# Substitutions in a nanobody against a Verrucomicrobiota plasmid stabilization system protein

An arginine on a strand of the target, a plasmid stabilization system protein from Verrucomicrobiota, stood out in the starting complex: the nanobody's CDR3 met it with a salt bridge, hydrogen bonds and aromatic packing. CDR2 covered a hydrophobic patch formed by another strand and neighboring helices.

Target sequence: MKRPAIFHPEAEEEFLAAVAYYAERSPSAAERFDAEIRRLVAQIETMPRRHGPWRHGTRRARARRFPFIVIFVERPTALRIMAVAHIKQHPDYWQERLA

Starting nanobody: EVQLVESGGGLVQPGGSLRLSCAASGRISSNGVMGWYRQAPGKGRELVAGISVFMGSTGYADSVKGRFTISRDNAKNTLYLQMNSLRPEDTAVYYCAFIVDVDFGDPDSLYTYWGQGTLVTVSS

Predicted starting complex, target first:
């Protein structure tokens, strides 16, 4: 059985904030962003190791047509989603979520 | 504090159907997974199906794929397991579980809340 993806609370907040940001500007963009992040999370749950390594032992999955990456780490019983990060954020801004 | 109460178990003939329910009290945080586990006599507890709280992603054990469906009613805070095409080997005590990651800094910080279980017997 595939391991579930579990969001860090701050990653959840980032995802919801990004959806809200797009919704204020274009409801269709918000729908596409939401769908794309959900697609990435499903891929992470199914094939986590197809996504390239990132910093501090994590991996990243790149969103299509949106300036976001999903940063995650593989654990024996779950995949932890550490960040839904805009590419302009500092590369390590989420690092404290590991501690 | 989360409390989980299962219902819907019983005796059913092979090929029959049952629907299990799990009523949750307390807060089901979005950083977790709800699931159904089962334990047959003399065997270990095994995962049957799970559903992530935040994303709603589902997963199933190979032995139940295509026959069982997990779903959740967020408004009622209730988890369901629809079991179709039941077989004698599905006989077990079924447990509802809520698995939450209590400390992302700790590599092994998953905590599981368990219900008391409901018995499913599949027999002629």
């Amino acid at each position: 059985m595939k391991r579930p993806a579990i969001f860090h609370p701050e990653a959840e907040e980032e995802f919801l904030a990004a959806v809200a940001y797009y919704a204020e500007r274009s409801p269709s963009a918000a729908e596409r962003f939401d769908a794309e992040i959900r697609r990435l999370v499903a891929q992470i749950e199914t094939m986590p190791r197809r996504h390239g390594p990132w910093r501090h032992g994590t991996r990243r999955a790149r969103a299509r047509r949106f300036p976001f990456i999903v940063i995650f780490v593989e654990r024996p019983t779950a995949l932890r989603i550490m960040a839904v990060a805009h590419i302009k954020q500092h590369p390590d801004y989420w690092q404290e979520r590991l501690a | 504090e989360v409390q989980l109460v299962e219902s819907g178990g019983g005796l059913v003939q092979p090929g029959g159907s049952l629907r299990l329910s799990c009523a949750a009290s307390g807060r089901i945080s979005s950083n977790g997974v709800m699931g159904w586990y089962r334990q047959a006599p003399g065997k270990g507890r095994e995962l049957v199906a799970g559903i992530s709280v935040f994303m709603g992603s589902t997963g199933y054990a190979d032995s139940v794929k295509g026959r069982f469906t997990i779903s959740r009613d967020n408004a009622k805070n209730t988890l369901y397991l629809q079991m179709n095409s039941l077989r004698p080997e599905d006989t077990a005590v079924y447990y509802c579980a809520f698995i939450v990651d209590v400390d992302f800094g700790d590599p092994d910080s998953l905590y599981t809340y368990w219900g008391q279980g409901t018995l499913v017997t599949v027999s002629s």

All structures were computed, and every effect on binding was judged from a structure prediction model's assessment of the interface rather than measured. Numbering runs sequentially along each chain, not by an antibody scheme, making the arginine target Arg80. Residues belong to the nanobody unless marked as the target's.

## Step 1: Isoleucine in place of Gly32

Gly32, in CDR1, grazed target Ile6. With isoleucine there, predicted binding was weaker, and the starting design remained the current lead. The variant could not be placed reliably on the target, so contacts offered no explanation; the loop may need glycine's small size or flexibility.

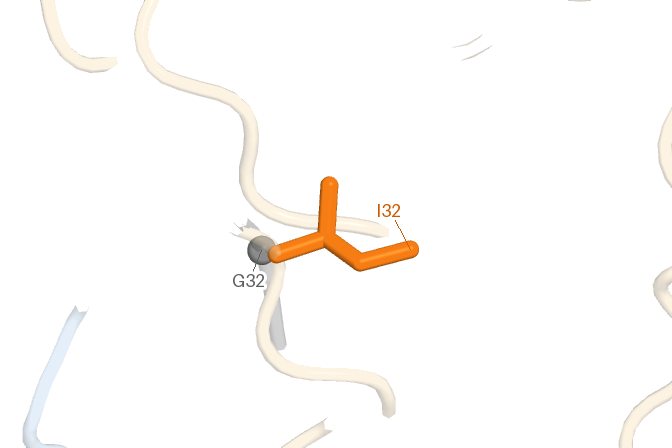
Isoleucine (orange) in place of Gly32 (gray), with no target residue (blue in the close-ups) near enough to be drawn. Each close-up shows one of several predicted models, with close polar atoms joined by dashes; a bond that most other predictions lack is treated as absent in the text.

## Step 2: Arginine in place of Ser30, asparagine in place of Gly105, glutamate in place of Leu110

Ser30 of CDR1 was hydrogen-bonded to target Glu12. In CDR3, Gly105 brushed target Leu98 and Ala99, and Leu110 rested on target Thr77. The combination was computed to be unfavorable and was dropped. No dependable binding geometry emerged. Putting a charge at a hydrophobic contact may have been costly, but no substitution was isolated.

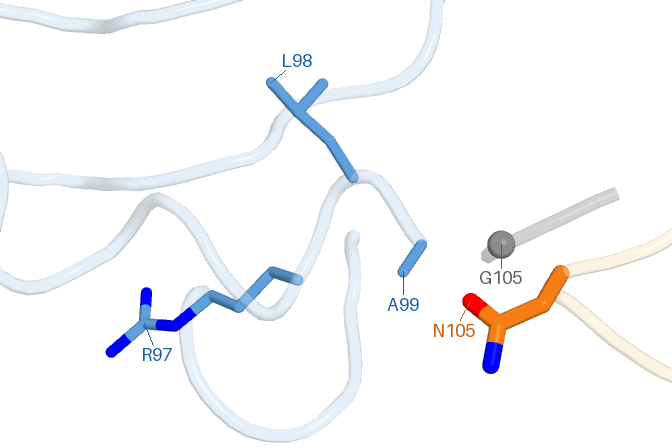
Asparagine in place of Gly105, with target Arg97, Leu98 and Ala99.

## Step 3: Leucine in place of Met55, tryptophan in place of Ser57, proline in place of Asp106

In CDR2, Met55 lay against target Phe7, Phe15, Arg38 and Val41, with a backbone hydrogen bond to that arginine, while Ser57 just reached target Glu45. Asp106 of CDR3 made a backbone hydrogen bond to target Arg80. Predicted affinity increased, and this variant became the current lead.

The nanobody shifted, and Trp57 covered target Phe7, Phe15, Ile37, Arg38 and Val41. Leu55 kept contact with both phenylalanines, while Pro106 only skimmed target Arg80, Leu98 and Ala99. Framework Leu47 gained packing against target Arg3, and Ile99 against target Pro4 and Ile6. Ser30 lost its hydrogen bond, and Phe54 left the target phenylalanines. A broad indole ring plausibly suited the hydrophobic patch, although the credit belonged to the substitutions jointly.

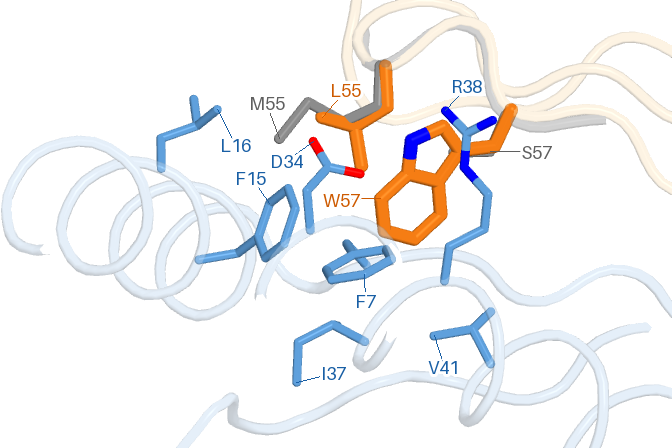
Leucine in place of Met55 and tryptophan in place of Ser57, with the old binder laid onto the new pose near target Phe7, Phe15, Ile37, Arg38 and Val41.

## Step 4: Alanine in place of Pro106

Pro106 had only glancing contact with target Arg80, Leu98 and Ala99. Alanine left predicted affinity about the same, and proline was retained. Ala106 formed a backbone-to-backbone hydrogen bond with target Ala99, but Gly105 lost its backbone bond to target Arg80 and Pro107 came off target Arg75. These changes may have offset one another.

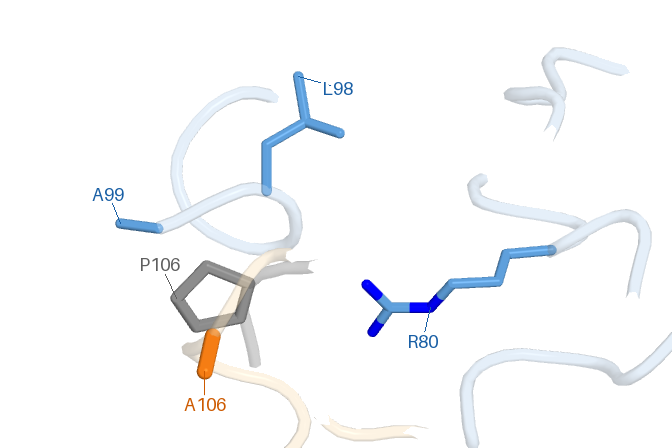
Alanine in place of Pro106, with target Arg80, Leu98 and Ala99.

## Step 5: Asparagine in place of Ser52

Ser52, in CDR2, had no persistent contact with the target. This single substitution brought a large predicted gain and entered the current lead. Asn52 lightly touched target Ala5, Phe7 and Glu12, and in CDR3, Pro107 gained packing against target Val73 and Leu98. The amide's faint contacts hardly explained so large an effect; it may have helped seat the whole nanobody.

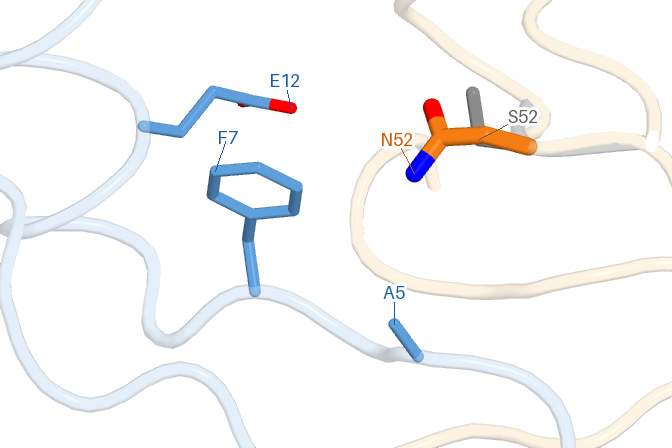
Asparagine in place of Ser52, with target Ala5, Phe7 and Glu12.

## Step 6: Asparagine in place of Trp57, serine in place of Gly105, asparagine in place of Pro106

Trp57 covered the hydrophobic patch, Gly105 grazed target Arg97, Leu98 and Ala99, and Pro106 now rested on target Ala99. Predicted binding became much weaker, so the current lead stood.

In a shifted pose, Asn57 hydrogen-bonded to target Glu45, Asn106 made a backbone bond to target Arg80, and Ser105 brushed target Arg80 and Ala99. Ser30 and Asn52 also gained hydrogen bonds, whereas Val33 and Leu47 lost some packing. The added polar contacts probably could not repay the lost hydrophobic burial.

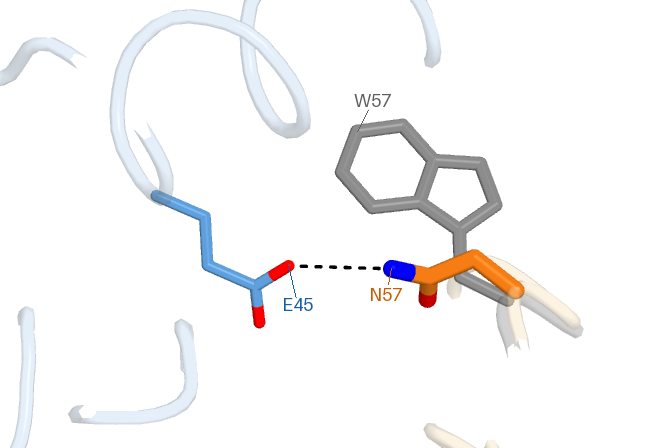
Asparagine in place of Trp57 near target Glu45, with the old binder laid onto the new pose.

## Step 7: Lysine in place of Phe54, isoleucine in place of Val102

Phe54 of CDR2 leaned on target Glu12 and Leu16, while Val102 of CDR3 had no steady partner. The pair was computed to be favorable and was carried forward.

Lys54 lay along target Glu12 and formed a salt bridge with it, and Asp108 gained another with target Arg75. Ile102 stayed clear of the target. A positive side chain likely suited the glutamate better than an aromatic ring had, though an indirect contribution from Ile102 could not be excluded.

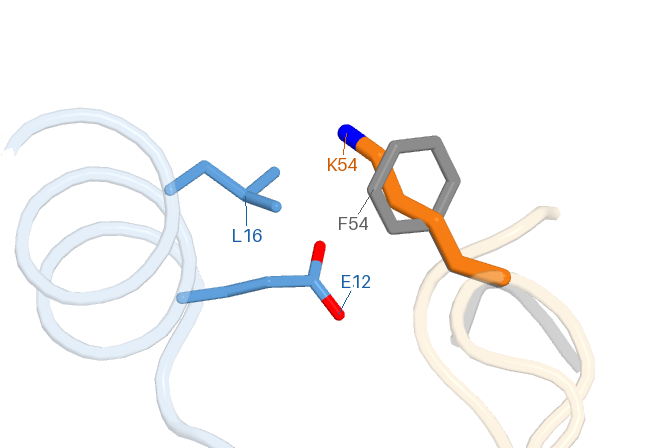
Lysine in place of Phe54, with target Glu12 and Leu16.

## Step 8: Tryptophan in place of Asn31, valine in place of Gly56, aspartate in place of Gly105

The original contacts were all faint: Asn31 with target Ile6, Gly56 with target Arg38, and Gly105 with target His8, Arg80 and Arg97. A large predicted loss followed, and the set was discarded.

The nanobody moved, and Trp31 met target Pro9, but neither Val56 nor Asp105 found a lasting partner. The Lys54 salt bridge disappeared, as did a backbone hydrogen bond from Pro106 to target Arg80. Replacing the glycines may have distorted CDR2 and CDR3.

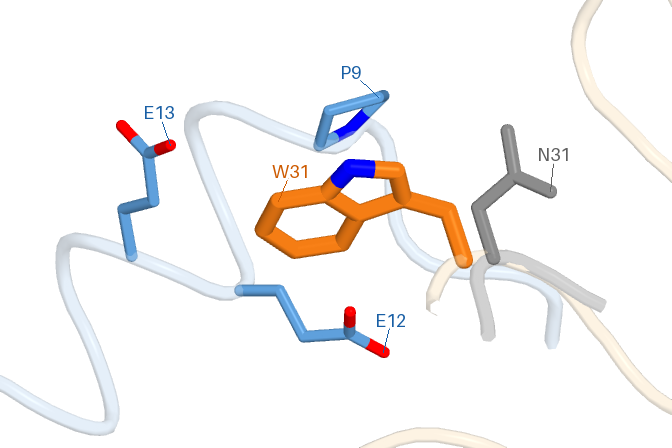
Tryptophan in place of Asn31, with target Pro9, Glu12 and Glu13.

## Step 9: Leucine in place of Gly56, phenylalanine in place of Ile99

Gly56 skimmed target Arg38, and Ile99 of CDR3 sat against target Pro4 and Ile6. Predicted affinity decreased sharply, and neither substitution was kept. The modelled complex was too uncertain to interpret, though either larger side chain might have crowded the interface.

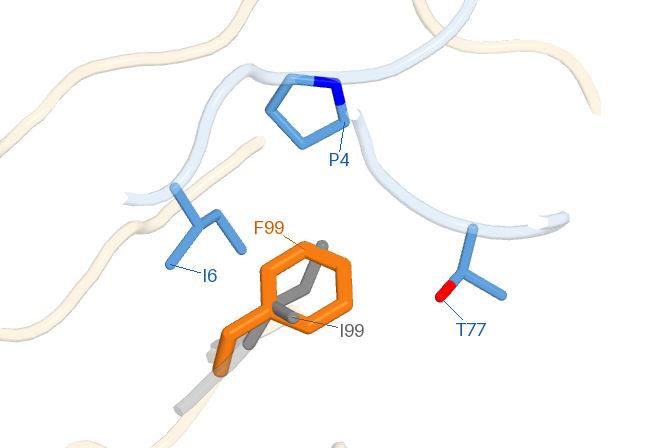
Phenylalanine in place of Ile99, with the variant laid onto the earlier pose near target Pro4, Ile6 and Thr77.

## Step 10: Isoleucine in place of Val33, methionine in place of Phe104

Val33 of CDR1 packed against target Pro4 and Ile6, while Phe104 of CDR3 by now only brushed target His8 and Pro9. Together the substitutions were expected to hurt binding greatly and were set aside.

Ile33 kept the same partners, and Met104 had none. Asp108 gained packing against target Arg75, but Pro106 lost its bond to target Arg80 and its packing on target Ala99, and Pro107 left target Val73. Either substitution could have unsettled CDR3.

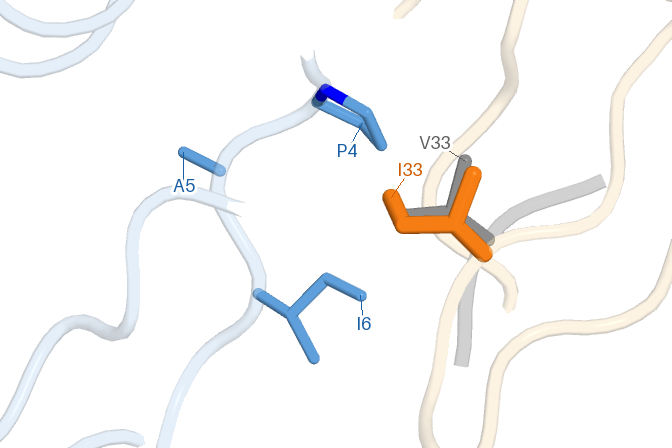
Isoleucine in place of Val33, with target Pro4, Ala5 and Ile6.

## Step 11: Isoleucine in place of Leu55, phenylalanine in place of Gly56

Leu55 rested on target Phe7 and Phe15, and Gly56 lay at the edge of target Arg38. The variant's predicted binding was far weaker, leaving the current lead unchanged.

Ile55 touched both phenylalanines and target Leu16, while Phe56 made no stable contact. Asn52 gained a hydrogen bond to target Glu12, but Lys54 lost its salt bridge there, and Pro107 came off target Val73. As in steps 8 and 9, the loop may have needed a backbone shape that glycine adopts most easily.

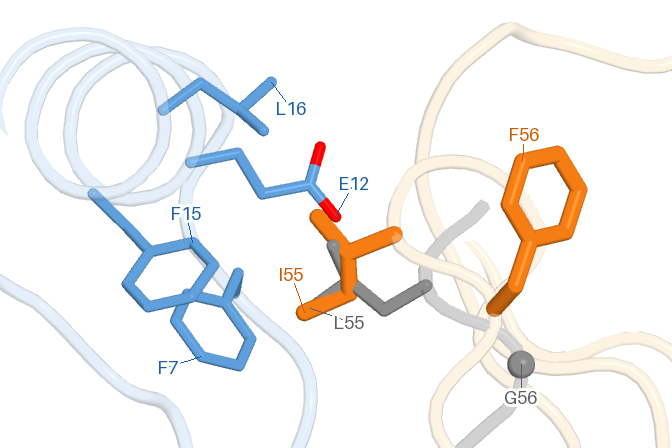
Isoleucine in place of Leu55 and phenylalanine in place of Gly56, with target Phe7, Glu12, Phe15 and Leu16.

## Step 12: Glycine in place of Leu110

Leu110 now lay against target Ile6 and Arg80. Removing its side chain was computed to be strongly unfavorable, and leucine stayed. Gly110 no longer held the target, the pose changed, and Val33 and Pro106 lost contacts, although Phe104 settled on target His8. Leucine probably braced CDR3 against the target's strands.

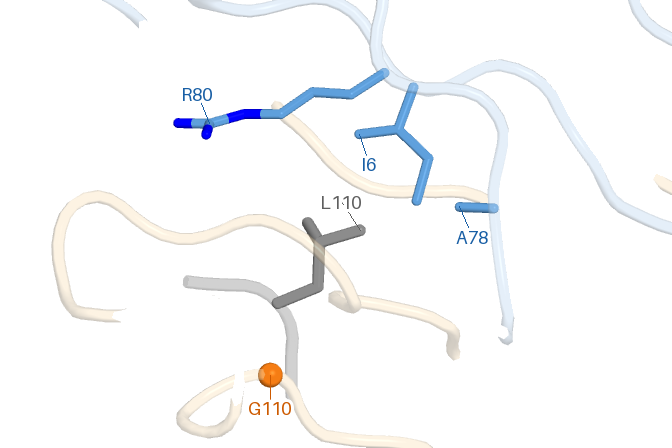
Glycine in place of Leu110, with target Ile6, Ala78 and Arg80.

## Step 13: Proline in place of Gly50, arginine in place of Asp101

Gly50 of CDR2 grazed target Met1, and Asp101 of CDR3 formed the salt bridge with target Arg80. The predicted loss was large, and the pair was rejected. No trustworthy pose was found. Repulsion between the arginines was one plausible cause, and backbone strain from proline another.

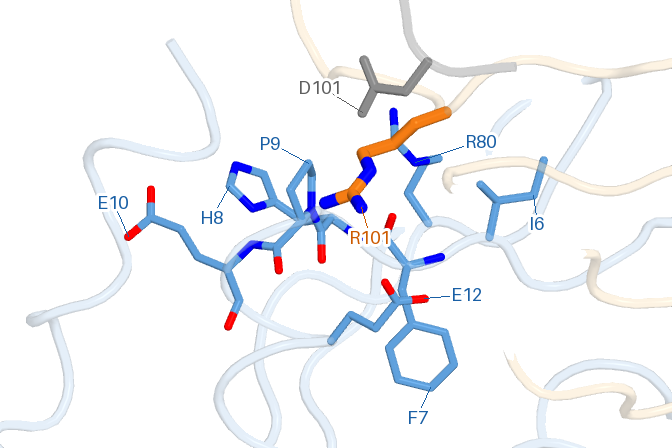
Arginine in place of Asp101, with the variant laid onto the earlier pose near target residues including Ile6, His8 and Arg80.

## Step 14: Leucine in place of Phe104

Phe104 made light contact with target His8 and Pro9. Predicted affinity decreased with leucine, so phenylalanine remained. Leu104 packed against target Pro9, yet Pro106 and Pro107 lost their backbone bonds to target Arg80, and Pro107 left target Val73. Step 10 showed similar losses, suggesting that the aromatic ring helped shape CDR3.

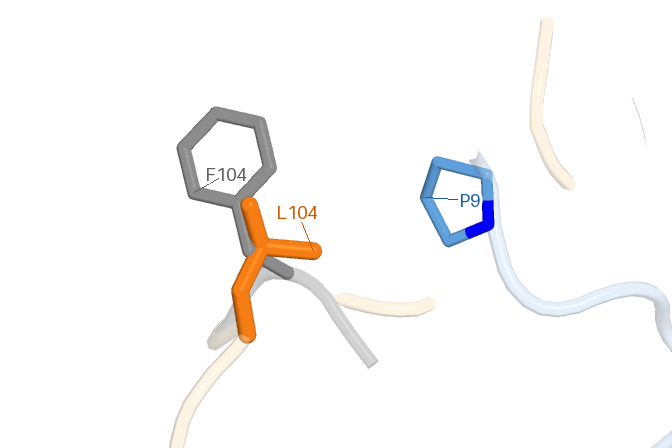
Leucine in place of Phe104, with target Pro9.

## Step 15: Leucine in place of Gly59, serine in place of Asp101, glycine in place of Asp108

Gly59 of CDR2 just reached target Met1, while Asp101 and Asp108 paired with target Arg80 and Arg75, respectively. Predicted binding was much weaker, and nothing was carried forward. The nanobody's placement was uncertain. Removing both salt-bridging carboxylates was a likely cause, though the bulk of Leu59 might also have mattered.

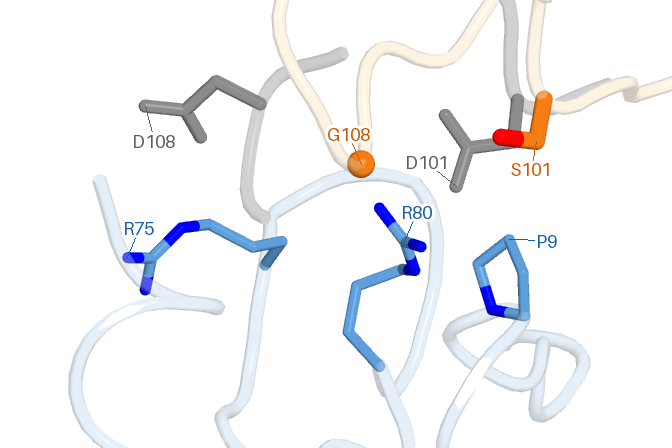
Glycine in place of Asp108 and serine in place of Asp101, with the variant laid onto the earlier pose near target Pro9, Arg75 and Arg80.

## Step 16: Proline in place of Val33, alanine in place of Gly105

Val33 sat on target Pro4 and Ile6, and Gly105 skimmed target His8, Arg80 and Arg97. These substitutions were expected to hurt binding severely, and the current lead was kept. With no reliable complex to inspect, the cause remained open; both restrict the backbone and may have reshaped their loops.

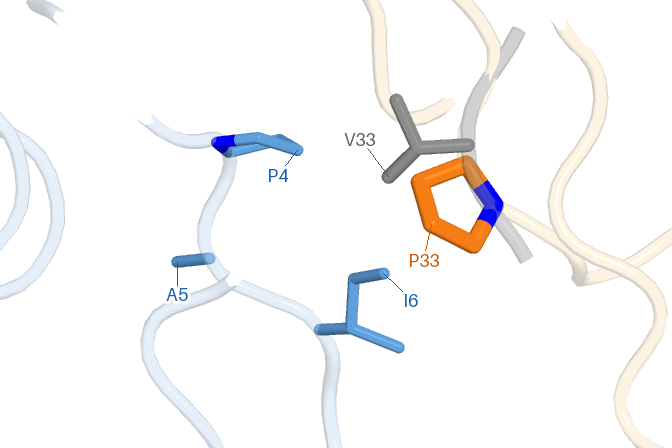
Proline in place of Val33, with the variant laid onto the earlier pose near target Pro4, Ala5 and Ile6.

## The resulting design and what the predictions favored

The best design arose in step 7 and carried Asn52, Lys54, Leu55, Trp57, Ile102 and Pro106. Its interface was modelled with confidence, and its predicted binding was far stronger than that of the starting nanobody.

Final sequence: EVQLVESGGGLVQPGGSLRLSCAASGRISSNGVMGWYRQAPGKGRELVAGINVKLGWTGYADSVKGRFTISRDNAKNTLYLQMNSLRPEDTAVYYCAFIVDIDFGPPDSLYTYWGQGTLVTVSS

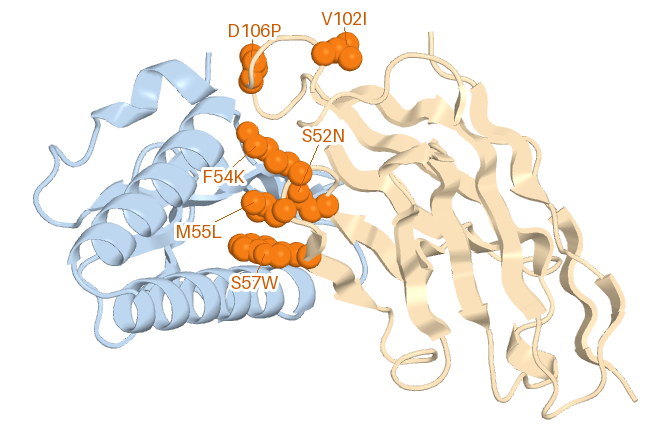
The whole final complex, with the target pale blue, the nanobody pale orange and side chains that differ from the start as orange spheres.

The predictions favored hydrophobic cover over much of the site: Trp57 and Leu55 on the patch around target Phe7 and Phe15, and aliphatic Val33, Leu47, Ile99 and Leu110 along the target's N-terminal stretch through Ile6. Pro106 and Pro107 offered their backbones to target Arg80, with Pro107 also nestled against target Val73, Met82 and Leu98. Complementary charges completed the interface, with Lys54 facing target Glu12, Asp101 target Arg80, and Asp108 target Arg75.

Single substitutions gave the clearest support to asparagine at nanobody position 52, leucine's bulk at 110, an aromatic ring at 104 and glycine at 32. On the less direct evidence of combined substitutions, the predictions argued against trading Trp57 for a small polar residue, removing the salt-bridging aspartates, or adding side chains at Gly56 and Gly105, however little those glycines touched the target.